# Side-chain replacements in a minibinder against the DnaA C-terminal domain

A surface rich in lysine and arginine poses a problem of balance. Its charges invite acidic partners, but pairing them means displacing water, and the nonpolar and hydrogen-bonding groups between them must also be accommodated. The site examined here, on a chromosomal replication initiator DnaA C-terminal domain-containing protein, presents such a mixture across helices and a loop. All structures and binding outcomes below come from prediction rather than measurement.

Target sequence: MKGNIFEAYANAVAKQFHLELDDIFNKNKRRDLVDARQMLYYLCMERPIRVSYIQRFMSEHGCEVFHSTIIHGYKKAKKMVEEDEDYKAIVNTIELQNLKV

Starting binder sequence: SMREELVDIIKDAIFIGEEVRKEDPTVSEEALRILRRLLEKAKRGEITLEDLRELERVVDNLTIKHKEYFKGIRHDLREIIRAAQ

Computed backbone of the complex, before any changes:
Amino acid sequence: MKGNIFEAYANAVAKQFHLELDDIFNKNKRRDLVDARQMLYYLCMERPIRVSYIQRFMSEHGCEVFHSTIIHGYKKAKKMVEEDEDYKAIVNTIELQNLKV
Amino acid sequence: SMREELVDIIKDAIFIGEEVRKEDPTVSEEALRILRRLLEKAKRGEITLEDLRELERVVDNLTIKHKEYFKGIRHDLREIIRAAQ
């Protein structure tokens, strides 16, 4: 159940950021990939899905991340969602689409 | 397993508690000490119903102050407690 929600958010984030799903799980430090992963953490934690589950799901996709990375990514994305109209629009779009799941 | 889930819940609470304390030093060192003690009991499979209630009180108090960080932990802990009666 938590895994299905994670996968739905990962696919939706990839679509909104114009990425392939596999790109999200690339440990590359490209800003767009970092931003996408941080949005994914935000959406999961707001649901709520706790950090150990997020880390586990990332690991199942071959992307090992520290708990601290997830927590800091959540905090940064939360600030962006509060302050940036483009981030707000992305979240709203994803949450409307996720209601159909 | 329920034991593995409980260990993970407590580990998350400790990690998040330590991170939040960097920004809010009023997060109690006593709360973290309790969580660390309960983690070791959980790893040994020695958690009692009284221990679960103590854990719930600590997590509830942390959630009051920092809901955004602890609501997932609280949610999952309450499911464990419900299953244990």

The 85-residue binder meets the target through helices 1 and 4. Each variant is made from, and compared with, the parent sequence, meaning the best design up to that point. All replacements are in the binder.

## p.Glu5Ile

Binder Glu5, in helix 1, forms a salt bridge with target Arg50 and rests against target Tyr53, to which it also hydrogen-bonds. Benchmarked against the parent sequence, the p.Glu5Ile variant ranks lower for predicted binding. Isoleucine makes no lasting contact. Binder Asp8 now pairs with Arg50 and binder Ile16 meets target Val51, but these gains apparently cannot offset the missing carboxylate.

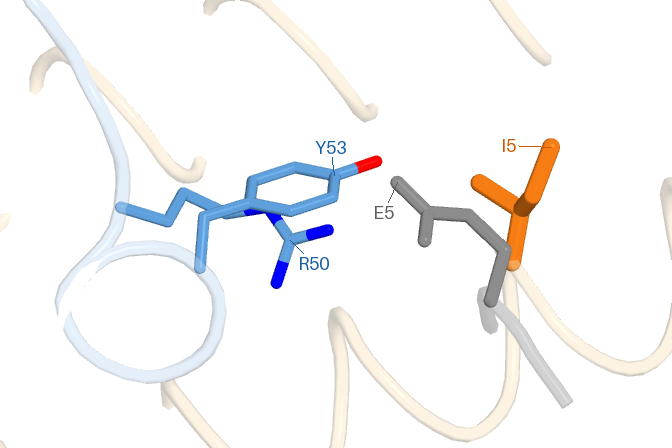
The p.Glu5Ile replacement, with the old side chain in gray, the new one in orange, and target Arg50 and Tyr53 in blue. The close-ups each come from a single predicted structure, whose polar contacts are dashed; only those that persist from model to model count as bonds in the text.

## p.Lys71Arg

Binder Lys71, in helix 4, lies against target Glu46 and Pro48, engaging Glu46 through a salt bridge and a hydrogen bond to its backbone. In the p.Lys71Arg variant, the binder's predicted hold is essentially unchanged. Arginine reproduces these contacts, as is plausible for another long, cationic side chain. Lysine is retained.

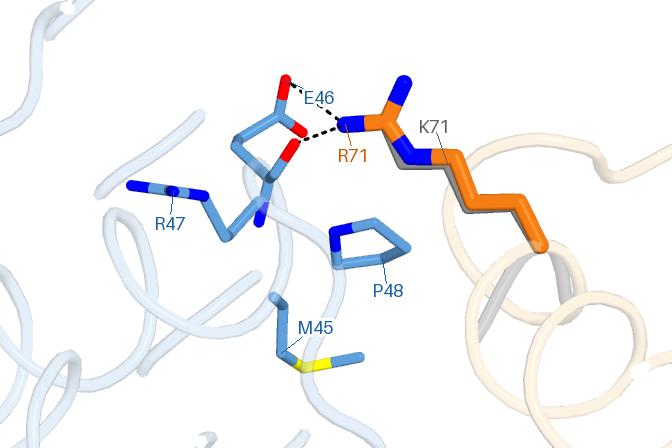
The p.Lys71Arg replacement beside target Met45, Glu46, Arg47 and Pro48.

## p.Phe15Ser

Binder Phe15, in helix 1, rests on target His67. Consider p.Phe15Ser, which improves predicted binding. Serine stays against His67 and adds a hydrogen bond to it, while binder Asp8 and Ile16 gain contact with target Ser52 and Val51, respectively. A small hydroxyl group probably suits the polar imidazole better than a bulky ring does. This variant becomes the parent sequence.

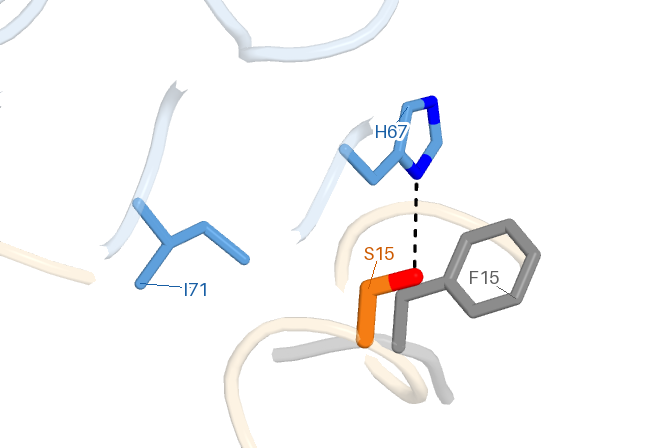
The p.Phe15Ser replacement with target His67 and Ile71.

## p.Asp12Ala and p.Asp76Met

Binder Asp12, in helix 1, pairs with target Arg50, touches target Val51 and Ser52, and hydrogen-bonds to the side chain and backbone of Ser52. Binder Asp76, in helix 4, forms salt bridges with target Lys2 and Arg50. Together, p.Asp12Ala and p.Asp76Met leave the predicted hold far looser than that of the parent sequence.

No reliable bound arrangement emerges, so new contacts cannot be assigned. Removing negative charge around Arg50 is a likely cause, although the effects of the replacements cannot be separated.

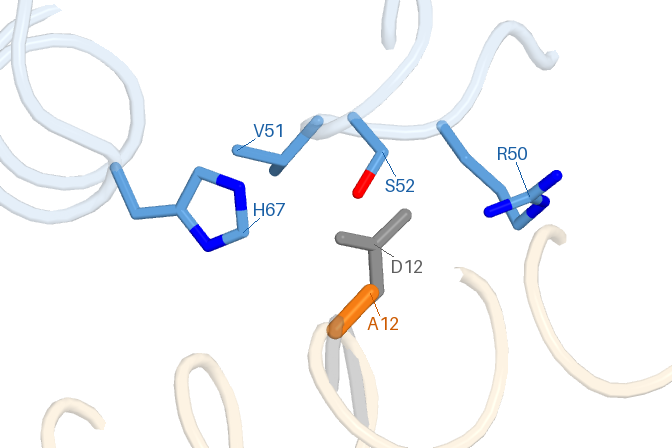
The p.Asp12Ala replacement, with the variant overlaid on the earlier design's pose, near target Arg50, Val51, Ser52 and His67.

## p.Lys71Arg in the Ser15 background

With Ser15 in place, binder Lys71 still engages target Glu46 and Pro48. Benchmarked against this parent sequence, p.Lys71Arg ranks about equally for predicted binding. Arginine keeps the backbone hydrogen bond and the Pro48 contact but loses the salt bridge and packing with Glu46, which suggests that this exact ion pair contributes little here.

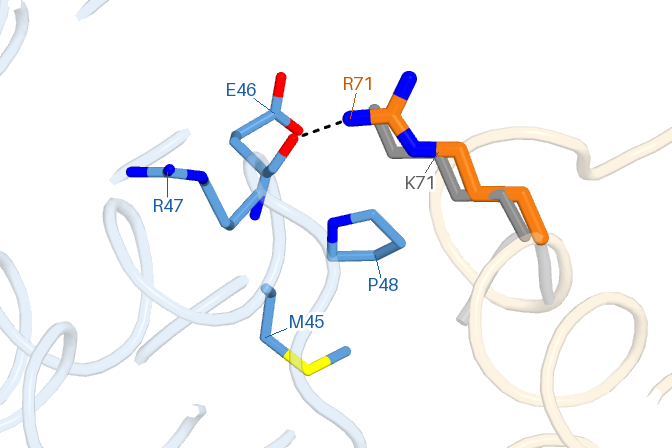
The p.Lys71Arg replacement near target Met45, Glu46, Arg47 and Pro48.

## p.Tyr69Arg and p.Asp76Glu

In helix 4, binder Tyr69 lies against target Tyr74, and binder Asp76 bridges target Lys2 and Arg50. In the variant carrying p.Tyr69Arg and p.Asp76Glu, the modelled hold is much weaker.

Glu76 preserves the salt bridges, but Arg69 contacts target Ile71 instead of Tyr74, and the binder shifts. Binder Glu5 loses target Arg50 and Tyr53, which binder Asp8 takes up, while binder Ile16 meets target His67. Either a new cation facing a basic surface or the longer acidic side chain could disturb the fit.

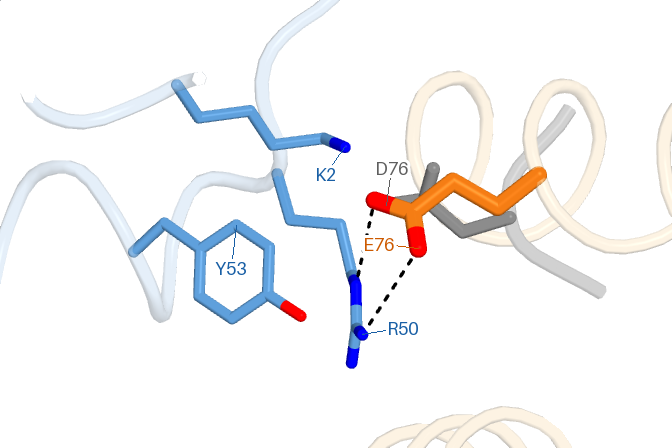
The p.Asp76Glu replacement with target Lys2, Arg50 and Tyr53.

## p.Glu19Phe and p.His66Asp

Binder Glu19, in helix 1, touches target Ile71, whereas binder His66 sits in a loop without a stable target contact. Consider p.Glu19Phe with p.His66Asp, a combination that improves predicted binding.

Phe19 spreads across target Ile71, His72 and Lys75, and Asp66 remains unengaged. Broader packing by the ring is a plausible explanation, but a longer-range attraction between Asp66 and the basic target cannot be excluded. Both replacements pass into the parent sequence.

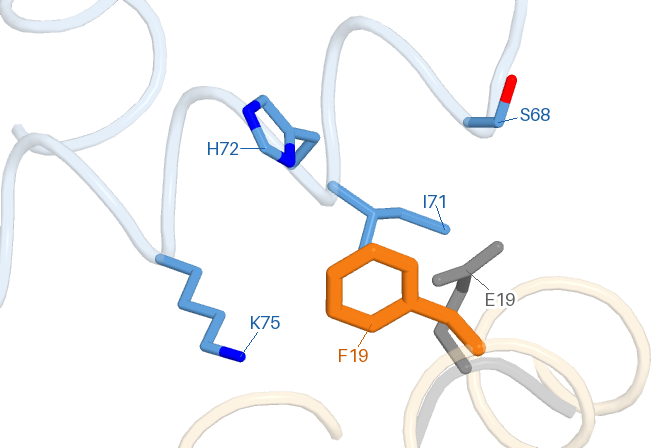
The p.Glu19Phe replacement with target Ser68, Ile71, His72 and Lys75.

## p.Gly72Ala

Binder Gly72, in helix 4, only grazes target Pro48 and Arg50. The p.Gly72Ala replacement leaves the predicted hold much as it was. The added methyl group settles against target Pro48, Ile49 and Arg50, so there seems to be room for it, but the extra contact brings no clear benefit. Glycine is retained.

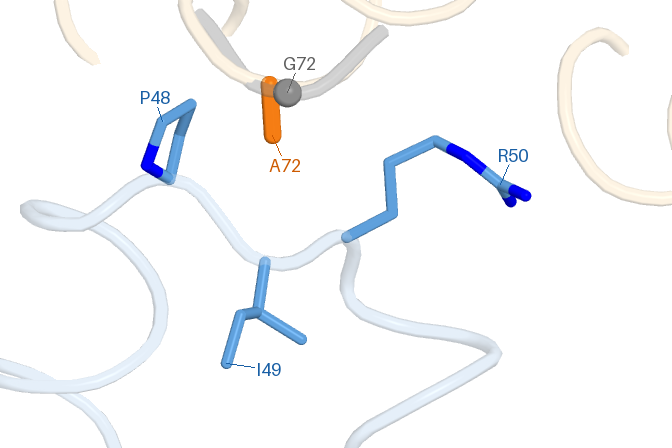
The p.Gly72Ala replacement beside target Pro48, Ile49 and Arg50.

## p.Lys71Arg and p.Gly72Ala

Binder Lys71 pairs with target Glu46 and rests on target Pro48, while binder Gly72 skims the loop containing that proline. Benchmarked against the parent sequence, p.Lys71Arg with p.Gly72Ala ranks about equally for computed binding. Arginine maintains the lysine's contacts, and alanine again meets target Pro48, Ile49 and Arg50. These conservative changes show no sign of cooperating, and neither is kept.

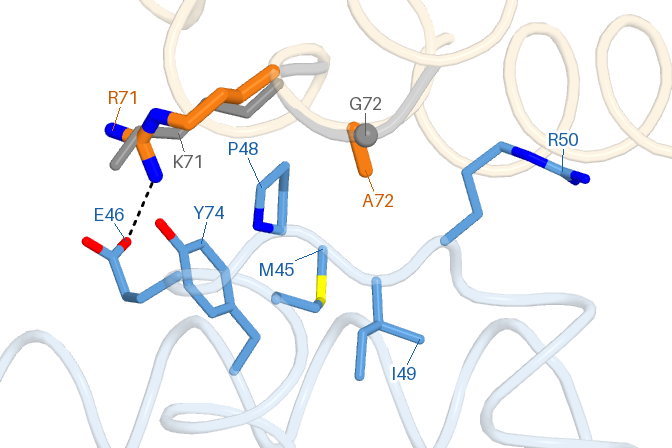
The p.Lys71Arg and p.Gly72Ala replacements with target Met45, Glu46, Pro48, Ile49, Arg50 and Tyr74.

## p.Ile16Val and p.Gly72Ala

Binder Ile16, in helix 1, contacts target Ile71, and binder Gly72 lightly brushes target Pro48 and Arg50. In the variant combining p.Ile16Val and p.Gly72Ala, the expected hold is about the same. Valine still reaches Ile71, alanine lies against the target loop, and binder Asp12 gains packing against Arg50. The shorter branched side chain appears adequate in this combination, and the parent sequence stands.

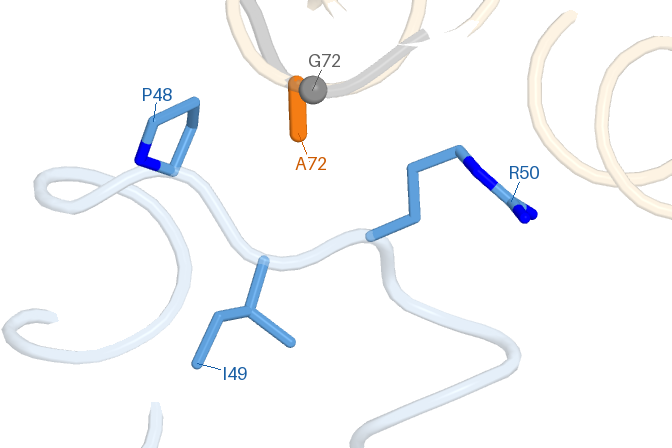
The p.Gly72Ala replacement near target Pro48, Ile49 and Arg50.

## p.Lys71Arg in the Ser15, Phe19, Asp66 background

Binder Lys71 again starts with a salt bridge to target Glu46 and contact with target Pro48. Consider p.Lys71Arg alone, which tends to leave predicted binding where it is. Both interactions persist, supporting the view that either cation serves. Lysine stays.

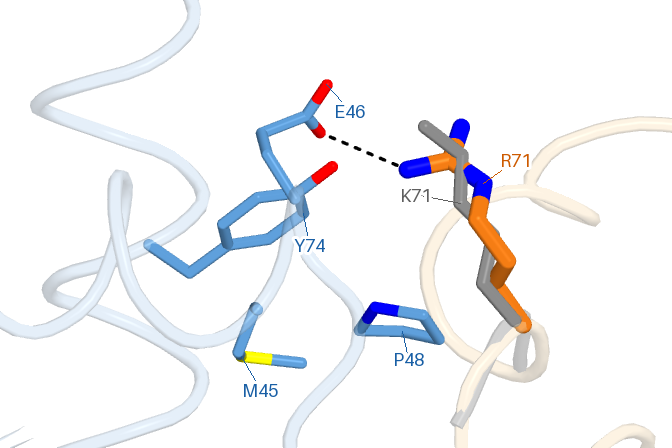
The p.Lys71Arg replacement with target Met45, Glu46, Pro48 and Tyr74.

## p.Phe19Tyr and p.Lys71Gly

Binder Phe19 covers target Ile71, His72 and Lys75, while binder Lys71 engages target Glu46 and Pro48. Together, p.Phe19Tyr and p.Lys71Gly leave the modelled hold far looser.

Tyrosine keeps the ring's contacts and binder Ile16 gains target Val51, but glycine loses the salt bridge and scarcely reaches Pro48. Lost packing and glycine's tendency to destabilize helices could explain the decline, although a penalty from the tyrosine hydroxyl remains possible.

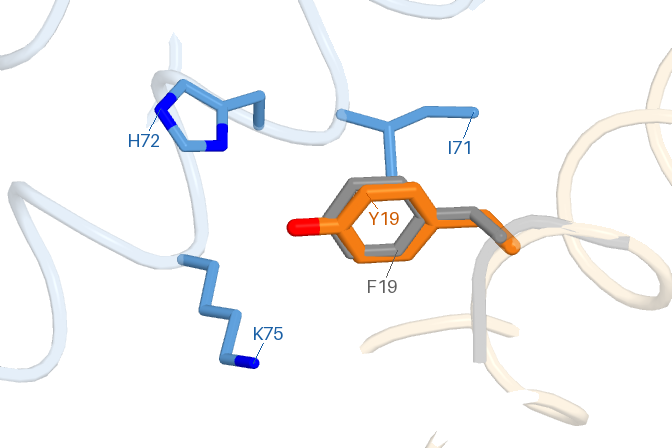
The p.Phe19Tyr replacement with target Ile71, His72 and Lys75.

## p.Phe19Asn

Here binder Phe19, lying across target Ile71, His72 and Lys75, is replaced on its own. Benchmarked against the parent sequence, p.Phe19Asn ranks far lower for predicted binding.

Asparagine reaches only Ile71. Binder Tyr69 trades target Ile71 for Lys75, binder Asp8 loses target Ser52, and binder Ile16 gains target Val51. A short, polar amide probably cannot cover the patch as the ring does.

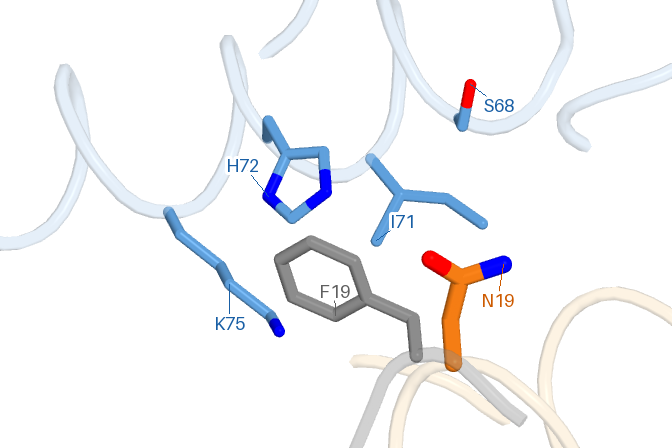
The p.Phe19Asn replacement with target Ser68, Ile71, His72 and Lys75.

## p.Lys11Arg and p.Glu23Asp

In helix 1, binder Lys11 makes only glancing contact with target His67, and binder Glu23 pairs with target Lys75. In the variant with p.Lys11Arg and p.Glu23Asp, the predicted hold is essentially unchanged. Arg11 stays peripheral and Asp23 keeps the salt bridge, so preserving charge seems sufficient. Neither replacement is carried forward.

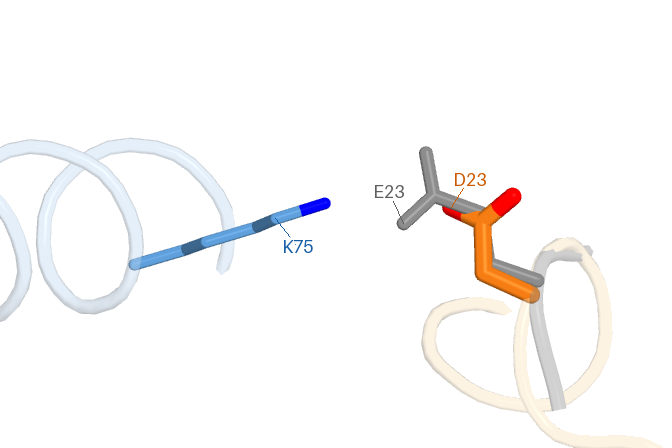
The p.Glu23Asp replacement beside target Lys75.

## p.Glu5Trp

Binder Glu5 pairs with target Arg50 and both touches and hydrogen-bonds to target Tyr53. Consider p.Glu5Trp, which greatly worsens predicted binding. Tryptophan offers a hydrogen bond to Tyr53, but the packing and the salt bridge are lost. As with isoleucine, hydrophobic bulk appears to be a poor substitute for the carboxylate.

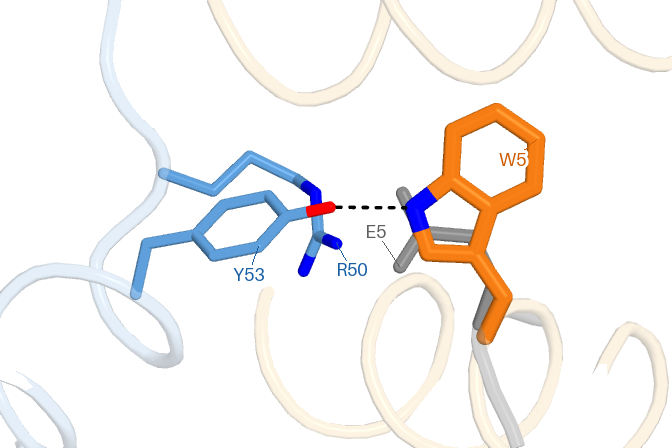
The p.Glu5Trp replacement with target Arg50 and Tyr53.

## p.Ser15Asp and p.Phe19Glu

Binder Ser15 hydrogen-bonds to target His67, and binder Phe19 spans target Ile71, His72 and Lys75. Together, p.Ser15Asp and p.Phe19Glu leave the computed hold much looser.

Asp15 touches His67 without the hydrogen bond. Glu19 touches Ile71 and hydrogen-bonds to His72, while binder Ile16 and Tyr69 gain target Val51 and Lys75, respectively. Loss of the hydroxyl, the ring or both may be responsible, and added negative charge evidently does not compensate.

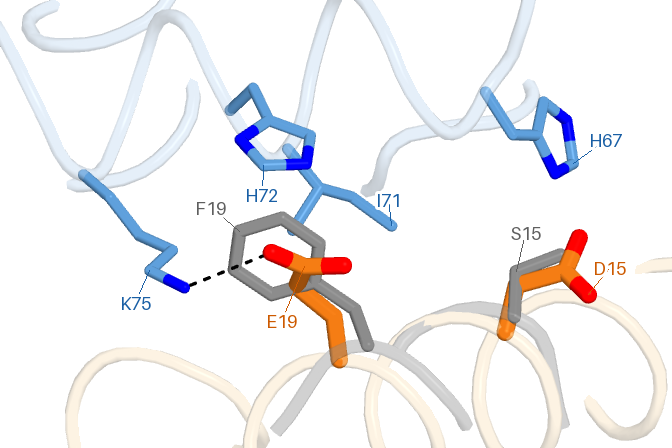
The p.Phe19Glu and p.Ser15Asp replacements with target His67, Ile71, His72 and Lys75.

## p.Gly72Asp

Binder Gly72 sits just within reach of target Pro48 and Arg50. Benchmarked against the parent sequence, p.Gly72Asp ranks far lower for predicted binding. The complex cannot be modelled with confidence, so no contacts explain the result. Since alanine is tolerated, the space may be too tight or too poorly hydrated for a carboxylate.

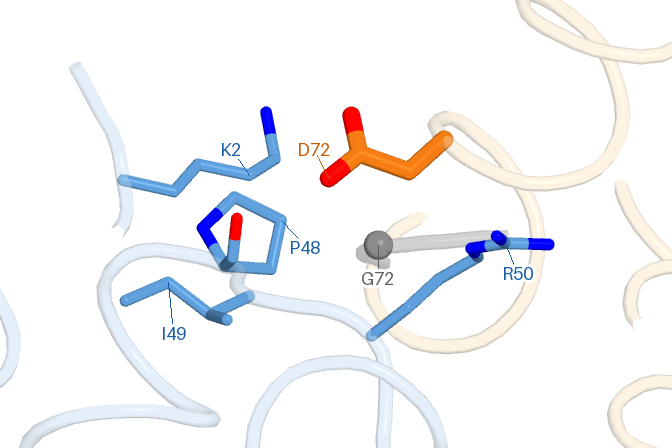
The p.Gly72Asp replacement with target Lys2, Pro48, Ile49 and Arg50.

## The design carrying p.Phe15Ser, p.Glu19Phe and p.His66Asp

The best design overall carries these three replacements. It ranks far above the starting binder for predicted binding, and its interface is modelled with confidence.

Final binder sequence: SMREELVDIIKDAISIGEFVRKEDPTVSEEALRILRRLLEKAKRGEITLEDLRELERVVDNLTIKDKEYFKGIRHDLREIIRAAQ

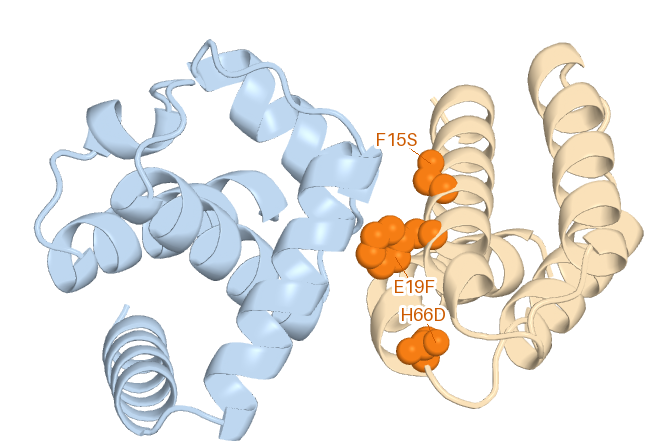
The whole final complex, with the target in pale blue, the binder in pale orange, and side chains that differ from the start as orange spheres.

The predictions favor a binder that surrounds target Arg50 with carboxylates from Glu5, Asp12 and Asp76, supported by nonpolar contact from binder Ile9 and Ile73. Those acids also engage target Tyr53, Ser52 and Lys2, respectively. Farther along helix 1, the favored residues are a small hydrogen-bonding serine at binder position 15, facing target His67, and phenylalanine at 19, covering target Ile71, His72 and Lys75. The separate contribution of binder Asp66 is unresolved.

Other binder positions appear more permissive: 71 accepts lysine or arginine, 72 glycine or alanine, and, in the combinations examined, 16 accepts isoleucine or valine and 23 either acid. The modelled interface also places binder Asp8 with target Arg56, and binder Glu68 and Tyr69 against target Tyr74.

The predictions disfavor hydrophobic replacements at binder position 5, a short polar residue at 19 and aspartate at 72. Paired replacements argue, less specifically, against removing the acids at 12 and 76, or combining Arg69 with Glu76, Tyr19 with Gly71, or Asp15 with Glu19. On this basic surface, they favor precisely placed acids alongside aromatic coverage of the patch around target Ile71.